# Binder notes: a three-helix minibinder on an IS200-like transposase domain

Target, a transposase IS200-like domain-containing protein from Chloroflexota (possibly one domain of it): METLRITDDACLYFLTYSVIEWLPVFVAEEPCCIITDSLNYCHRNRHLRISGFVIMPTHLHLIVFDAEFDNKRLAQTLTDMRKFTGHKLLVYSQQHLPAAFATTMQKTSRADRDNQFWQQGRHAEAIYGRDFFAEKLGYLHDNPRRKGLVWEPTQWRFSSAAYWLAEPPGSSDVILTAVEW

Starting design, a 92-residue minibinder: MRRRRRSRSESEERRRRELRMMVLMLLRFIEHEGEGTLSDDEFDKFLARARKLLEDFAEDVDVEEHKHKVYEAWAELFLAIREERRRRRRRR

Predicted structure:
Amino acid sequence: METLRITDDACLYFLTYSVIEWLPVFVAEEPCCIITDSLNYCHRNRHLRISGFVIMPTHLHLIVFDAEFDNKRLAQTLTDMRKFTGHKLLVYSQQHLPAAFATTMQKTSRADRDNQFWQQGRHAEAIYGRDFFAEKLGYLHDNPRRKGLVWEPTQWRFSSAAYWLAEPPGSSDVILTAVEW
Amino acid sequence: MRRRRRSRSESEERRRRELRMMVLMLLRFIEHEGEGTLSDDEFDKFLARARKLLEDFAEDVDVEEHKHKVYEAWAELFLAIREERRRRRRRR
């Protein structure tokens, strides 16, 4: 397990990416794996570090940073990742999802609106300090339980909860990085 | 001993567990989000469908075919919820 010490004035970022029209695309393994594979690719090749994640049926949350706290590089990595996953998930949806999903995405994907899978992004929320990090990570992990999808956060596979909270530690589909504050 | 069987069997078992969890999520979602939004008839229909998907899953159905049925159930549920919300807004 990788552990990185945060430097003075550095922070992590809390992000939310939501599917267009709140379509519940992430209710099967394959769409979720498109996300986790892309996160792992960016970890290995783009200096992305992930300290928390959860994939909900209609959206996902991430806590991320650049391995060297290079915010310009992080912004470019996230931009590229959204384009890549958006394209792959649109293609997946056209090929494998029922007509109602594809029709809804196709209306939104008109050429004059670009082929969009993700809703227009919200800015990242900066995380400075251990207490706020613990709060946001807890919020992220509790989402599936709060929405009634599972009884305990550690039961949700596409989440960092089992890795960080279960005893003994569970597995994670995403390569995770611990932060020392 | 057939080595390929072990590897394929383990991968398929994991996919079945994950898909079963997704069916349980559909059921719980209907219970938490559908009751206050859907008509009683629609709520009962979606609940019965989710329960049947869970029962059928335990009867050794093909994973890919069952996954498609799960997606269809989710799609119809969300369309019903959206239509009911639009209808309530128009009534104001």

## The site and the starting contacts

Transposases of this family help mobile DNA elements move within genomes. The starting binder met the target through helix 1 and helix 3, and the surface they faced was mostly greasy, with charge at its edges. Helix 3 of the binder ran along the target's loop from E21 to A28 and reached L97, P98 and F101. Binder Y71 sat in the middle of it, hydrogen-bonded to the backbone of target V25 and resting against V27, A28 and L97. Binder F78 met target P24 and T58, and binder R82 paired with target E21. Helix 1 of the binder covered target V27 and A28 with M22, W156 with M25, and the stretch from G148 to W151 with R28. Its E18 paired with target R157.

Both the structures and the outcomes below were computed by a prediction model, not measured, and real binding may differ. Each round was judged against the incumbent, the best design so far.

## Helix 1 and helix 3 against the loops

The first round tried H32->L, and the variant came out behind the incumbent in the prediction, so the starting design stayed. Binder H32, on helix 1, had rested against target G148. The model found no dependable placement for the variant, so the new leucine's contacts cannot be read. One possible reason is that leucine offers no polar group to a stretch of exposed loop backbone.

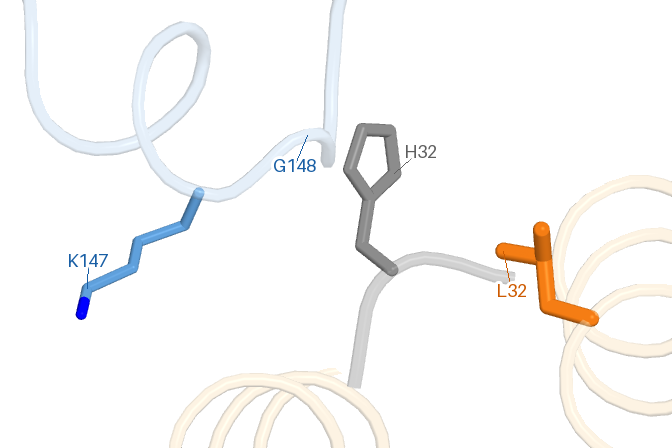
Binder H32->L, with the variant laid onto the earlier design's pose: old side chain gray, new one orange, target residues K147 and G148 blue. Throughout, dashed lines are the polar contacts of just the one model drawn; some don't hold up in repeat predictions, and the text doesn't count them.

The next round combined M22->I/R28->L/E72->M. It underperformed the incumbent in silico and was dropped. Binder M22 had covered target V27 and A28, R28 had hydrogen-bonded to the backbone of G148 and V150 while lying against W151, and E72 on helix 3 had touched P98. Again the variant had no trustworthy pose. Losing arginine's hydrogen bonds may have contributed, but three mutations moved together and none can be singled out.

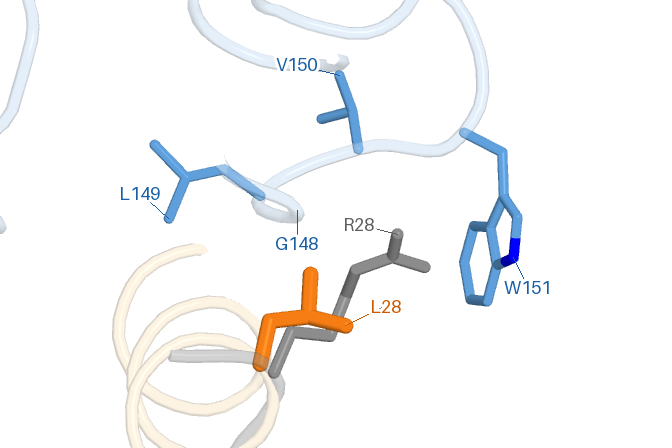
Binder R28->L, with the variant laid onto the earlier design's pose, beside target G148, L149, V150 and W151.

M25->L/E72->F/F78->Y came next, a predicted loss against the same incumbent, which was kept. In the starting design, binder M25 met target W156, E72 met P98, and F78 filled the space by P24 and T58. The variant's placement was too uncertain to show what replaced those contacts. The tyrosine hydroxyl added a polar group among largely greasy neighbors, which may have been a burden, though the other two mutations could equally have mattered.

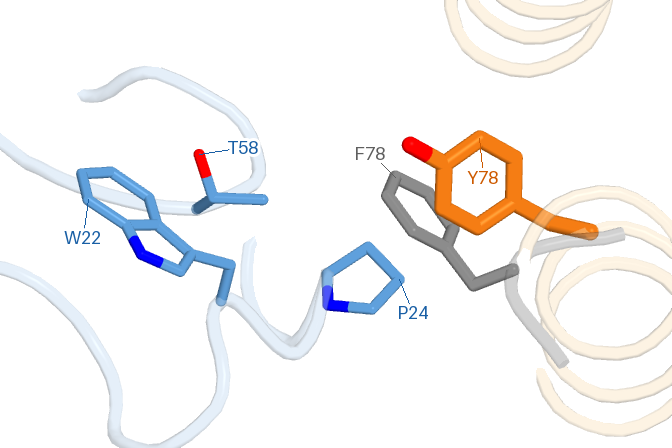
Binder F78->Y, with the variant laid onto the earlier design's pose, beside target W22, P24 and T58.

## The acid near R157 and the middle of helix 3

E18->D was tested alone and landed level with the incumbent, about as likely to bind by the model, so it was not carried forward. Binder position 18 kept its salt bridge with target R157 in the shorter side chain, but the aspartate also lay near the like-charged target E29. Keeping the negative charge probably explains why so little changed.

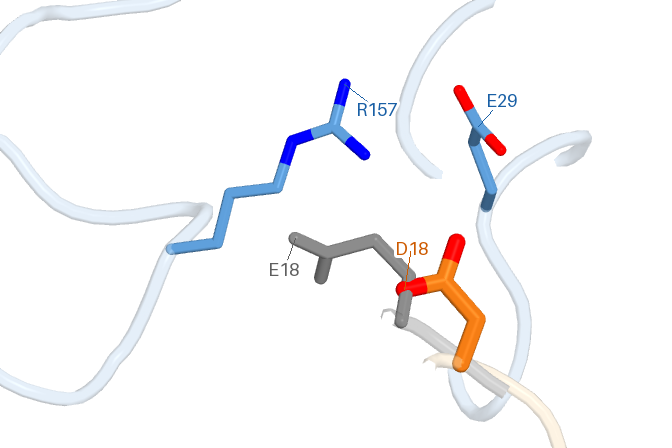
Binder E18->D beside target E29 and R157.

M22->L/H68->T/Y71->A was expected to hurt binding relative to the incumbent, and the starting design stood. Binder Y71 had the most to lose: its hydrogen bond to the backbone of target V25 and its broad contact with V27, A28 and L97. Alanine is too small to cover that area and has no side-chain hydrogen bond to give, a likely part of the problem. Binder M22 had lain on V27 and A28, while H68 only grazed H96. With no reliable pose for the triple variant, the blame cannot be divided.

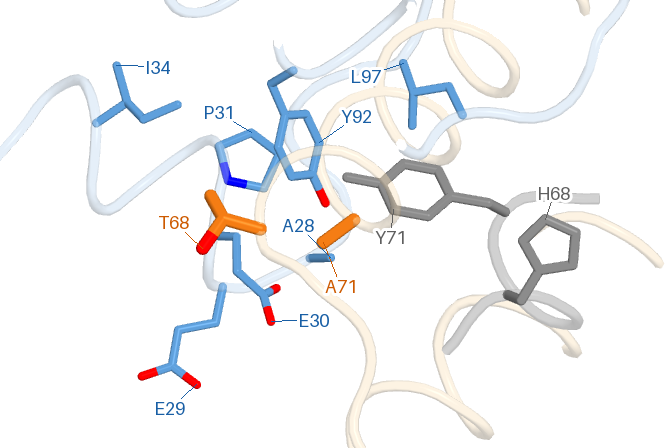
Binder Y71->A and H68->T, with the variant laid onto the earlier design's pose, beside target A28, E29, E30, P31, I34, Y92 and L97.

## Around V27 and the K147 loop

W74->H outperformed the incumbent in silico by a wide margin and took its place. Binder position 74, on helix 3, touched target V27 both before and after. A smaller, more polar ring may have suited this spot better than tryptophan's bulk. Elsewhere, binder E18 gave up its salt bridge with target R157 and instead hydrogen-bonded to the backbone of E29, also resting on A28 and E29, while R28 lost its contact with W151. These shifts accompany the large predicted gain but do not fully explain it.

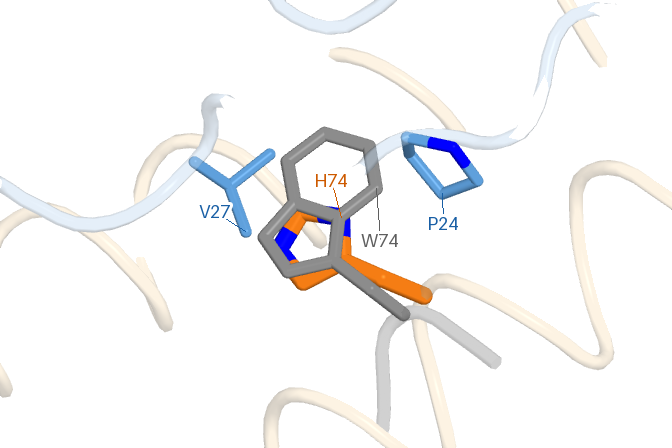
Binder W74->H beside target P24 and V27.

With histidine at 74 in place, H32->N was tried. It came out ahead of the incumbent in the prediction and was carried forward. In this background binder H32 made only light contact with target K147 and G148. The asparagine formed a hydrogen bond to the backbone of K147. A compact polar side chain that can satisfy exposed backbone is a plausible reason for the gain.

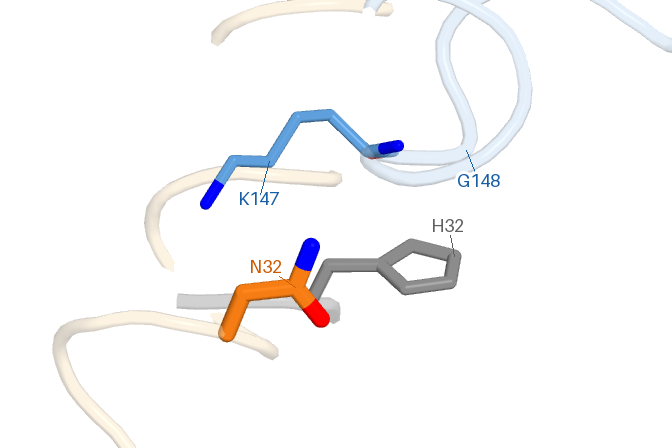
Binder H32->N beside target K147 and G148.

## The E21 end of helix 3

F78->Y, this time on its own, was much less likely to bind than the incumbent, by the model, and was discarded. Binder F78 had been held against target P24 and T58, whereas the tyrosine kept no steady contact. Nearby, binder R82 lost its salt bridge with target E21 and Y71 lost its contact with F101, although K67 gained a salt bridge with E30. The added hydroxyl seems to have been poorly accommodated in this version of the interface.

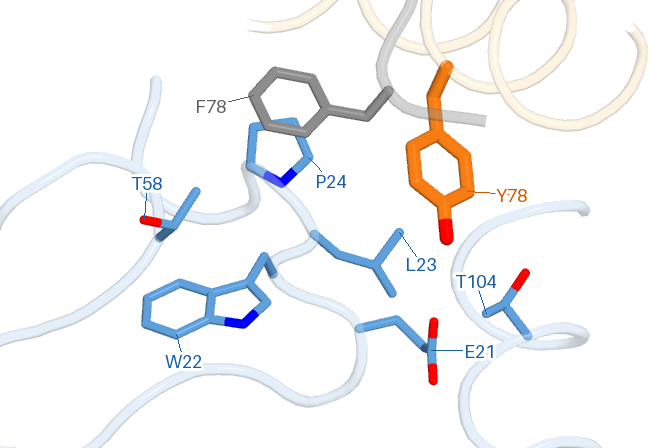
Binder F78->Y beside target E21, W22, L23, P24, T58 and T104.

R82->H was a predicted loss, and the incumbent was unchanged. Binder R82 had paired with target E21 through a salt bridge. The histidine still touched E21 and hydrogen-bonded to it, but the salt bridge was gone. Histidine is shorter than arginine and less reliably charged, which probably made it a weaker partner for an acid.

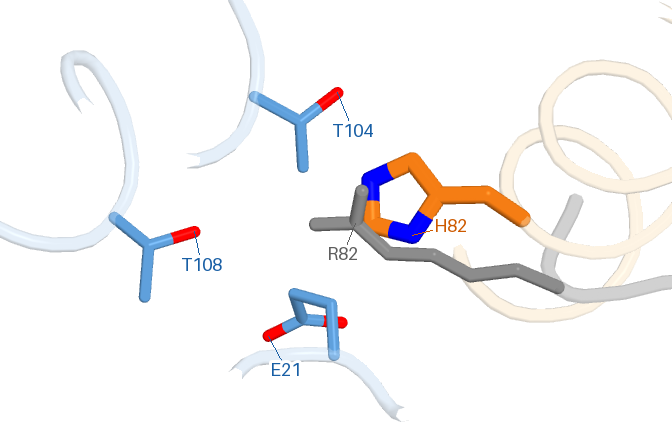
Binder R82->H beside target E21, T104 and T108.

E18->I/Y71->Q/R82->F fell far behind the incumbent in the prediction and went no further. All three positions were busy. Binder E18 was bonded to the backbone of target E29, R82 was paired with E21, and Y71 was bonded to the backbone of V25 while spreading over V25, V27, A28, L97, P98 and F101. The new side chains removed two charges and an aromatic ring, a likely source of trouble, but the variant had no dependable pose and the three effects cannot be separated.

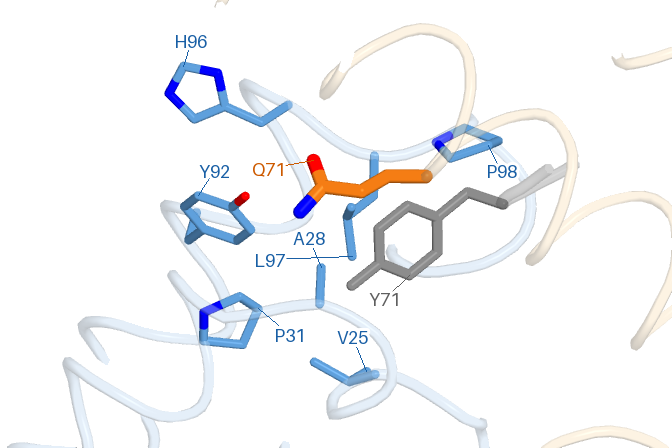
Binder Y71->Q, with the variant laid onto the earlier design's pose, beside target V25, A28, P31, Y92, H96, L97 and P98.

## The F101 patch and the neighboring loops

A75->F was expected to help, and it replaced the incumbent. Binder A75 had touched only target F101. The phenylalanine reached L23, A100 and F101, so a large aromatic side chain probably covered greasy surface that alanine left open. Binder N32 also gained a hydrogen bond to the backbone of G148, and R82 gained one to the backbone of E21.

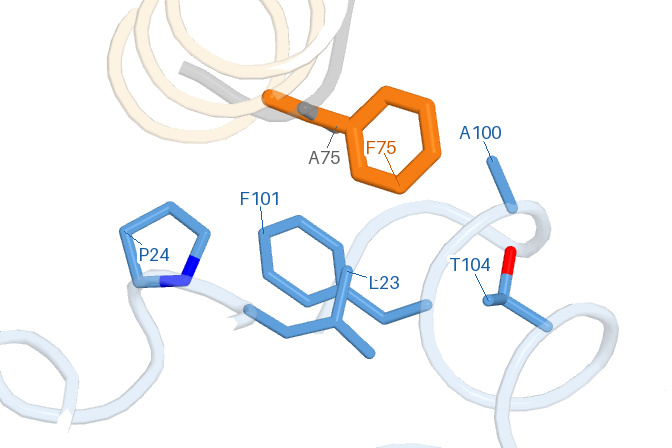
Binder A75->F beside target L23, P24, A100, F101 and T104.

H68->Q then underperformed the incumbent in silico and was set aside. On paper it looked like an improvement: binder position 68 kept its contact with target P98 and added a hydrogen bond to the backbone of H96. The contacts therefore do not explain the predicted loss.

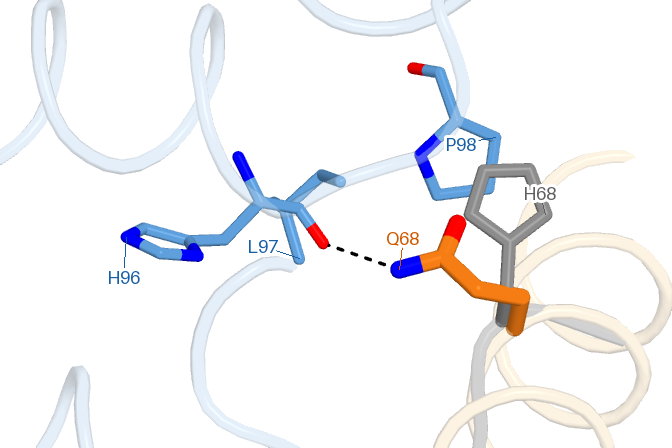
Binder H68->Q beside target H96, L97 and P98.

E18->D/M25->L/F29->T, all on helix 1, came out ahead in the prediction and became the incumbent. Binder D18 kept the hydrogen bond to the backbone of target E29 and added contact with A28. L25 held V27 and W156 and also reached P57 and L149, the two residues that F29 had covered. T29 was left with a slight touch on L149. Swapping a bulky ring for a small side chain may have let the leucine settle there, but the gain belongs to the trio, not to any one mutation.

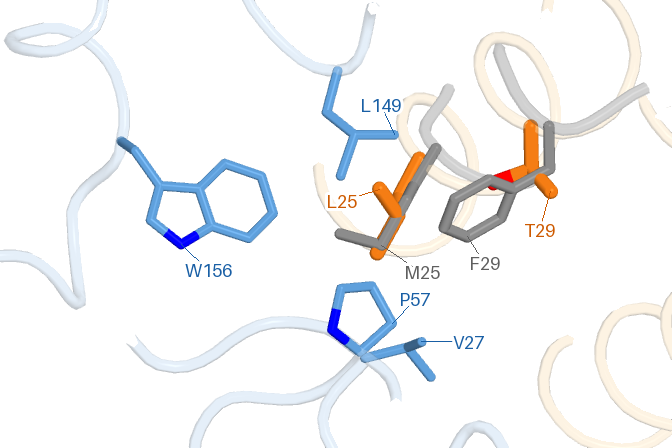
Binder M25->L and F29->T beside target V27, P57, L149 and W156.

## Helix 1 at K147 and L149, helix 3 at P24

E33->D was far less likely to bind than the incumbent, by the model, and was rejected. Binder E33 had only brushed target K147, and the shorter aspartate left the design without a reliable pose. Less reach toward the lysine is one possible factor, but so slight a contact does not account for so large a predicted drop.

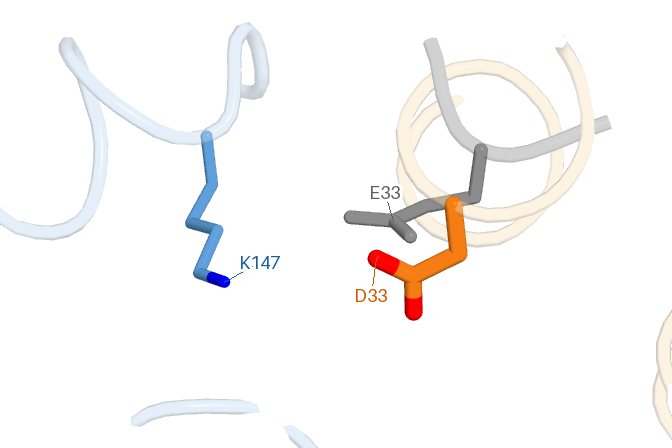
Binder E33->D, with the variant laid onto the earlier design's pose, beside target K147.

D18->E/H74->W/F75->L was a large predicted loss, and the incumbent held. It put back the starting residues at binder positions 18 and 74 and trimmed the ring at 75. Before the change, D18 was bonded to the backbone of target E29, H74 met V27, and F75 covered L23, A100 and F101. Leucine is smaller than phenylalanine and not aromatic, so some of that cover was probably lost. No confident placement emerged, and the three mutations cannot be told apart.

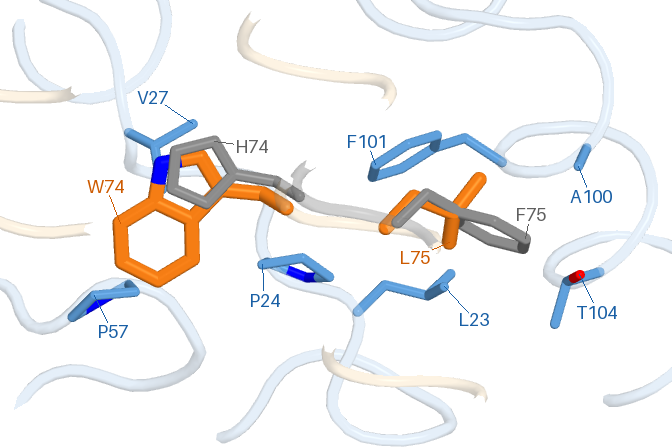
Binder F75->L and H74->W beside target L23, P24, V27, P57, A100, F101 and T104.

R28->F, a single mutation, was expected to hurt badly, and the incumbent stayed. Binder R28 had lain along target L149 and W151. The phenylalanine kept L149 but lost W151. It also lacks arginine's charge and its ability to hydrogen-bond, which may be why greasy bulk was no substitute here.

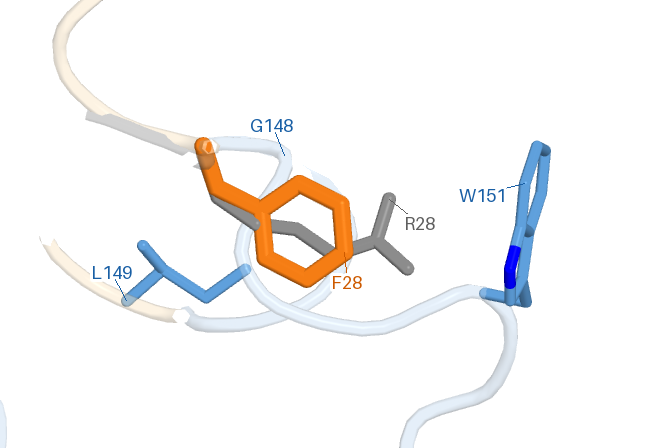
Binder R28->F beside target G148, L149 and W151.

H68->Q/F78->Y paired two mutations that had each been tried before. Together they outperformed the incumbent in silico and replaced it. Binder Q68 hydrogen-bonded to the backbone of target H96 but let go of P98. Y78 moved from W22, L23 and P24 to P24 and T58, and R28 gained a hydrogen bond to the backbone of L149. Each mutation had been a predicted loss alone in an earlier incumbent, so the benefit probably depends on the pairing, the changed surroundings, or both. No round separated these.

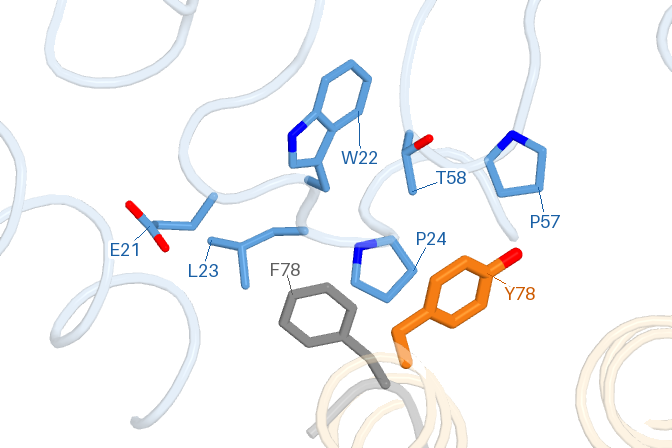
Binder F78->Y beside target E21, W22, L23, P24, P57 and T58.

## The best design overall

That last variant was the best of the run, predicted to be far better than the starting design, with a confidently modelled interface. It differed from the start by E18->D, M25->L, F29->T, H32->N, H68->Q, W74->H, A75->F and F78->Y.

Final design: MRRRRRSRSESEERRRRDLRMMVLLLLRTIENEGEGTLSDDEFDKFLARARKLLEDFAEDVDVEEHKQKVYEAHFELYLAIREERRRRRRRR

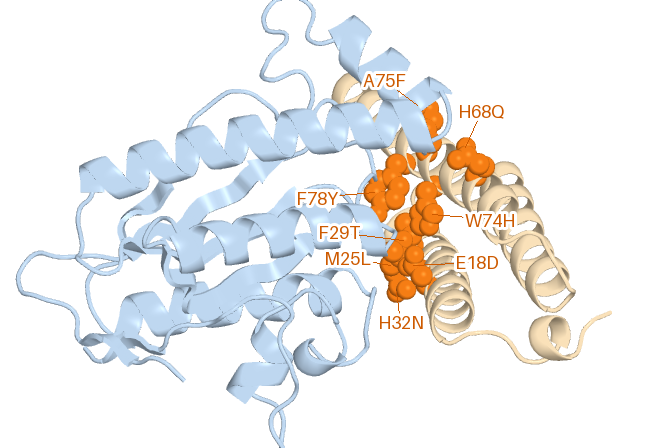
The whole final complex, with the target in pale blue, the binder in pale orange, and the side chains that differ from the start as orange spheres.

## What this target wants from a binder

The predictions favored an interface with a greasy, partly aromatic center and polar or charged side chains at its rim. On binder helix 3, Y71 was the central anchor, joining broad contact across target V25 to F101 with a hydrogen bond to the V25 backbone. Alanine and glutamine there appeared only in losing combinations, so keeping the tyrosine is the cautious choice. Position 75 favored phenylalanine over alanine, against target L23, A100 and F101. Position 74, facing V27, favored histidine over tryptophan.

At the end of helix 3, position 82 favored arginine, whose positive charge suits target E21, and histidine was a weaker stand-in. Position 78 needed an aromatic ring near P24, but the choice between phenylalanine and tyrosine depended on the surroundings. So did glutamine at 68, which lost alone and won only alongside Y78.

On helix 1, position 28 favored arginine beside L149, and phenylalanine was costly there. Position 32 favored asparagine, a small polar residue able to hydrogen-bond to the K147 and G148 backbone, while leucine lost. An acid at 18 suited the E29 backbone, with glutamate and aspartate close to equal when compared directly. Leucine at 25 and threonine at 29 did well as part of a trio, though neither was tested alone. M22, over V27 and A28, was best left in place on present evidence, since its replacements were tried only in losing combinations. E33 was also best kept, although its contacts do not show why.

The predictions warned most clearly against trading the charged or polar rim for greasy side chains, and against shrinking the large side chains at the center. They also suggested retesting a mutation once its neighbors have changed, because the same change at 78 lost in one setting and was part of a gain in another.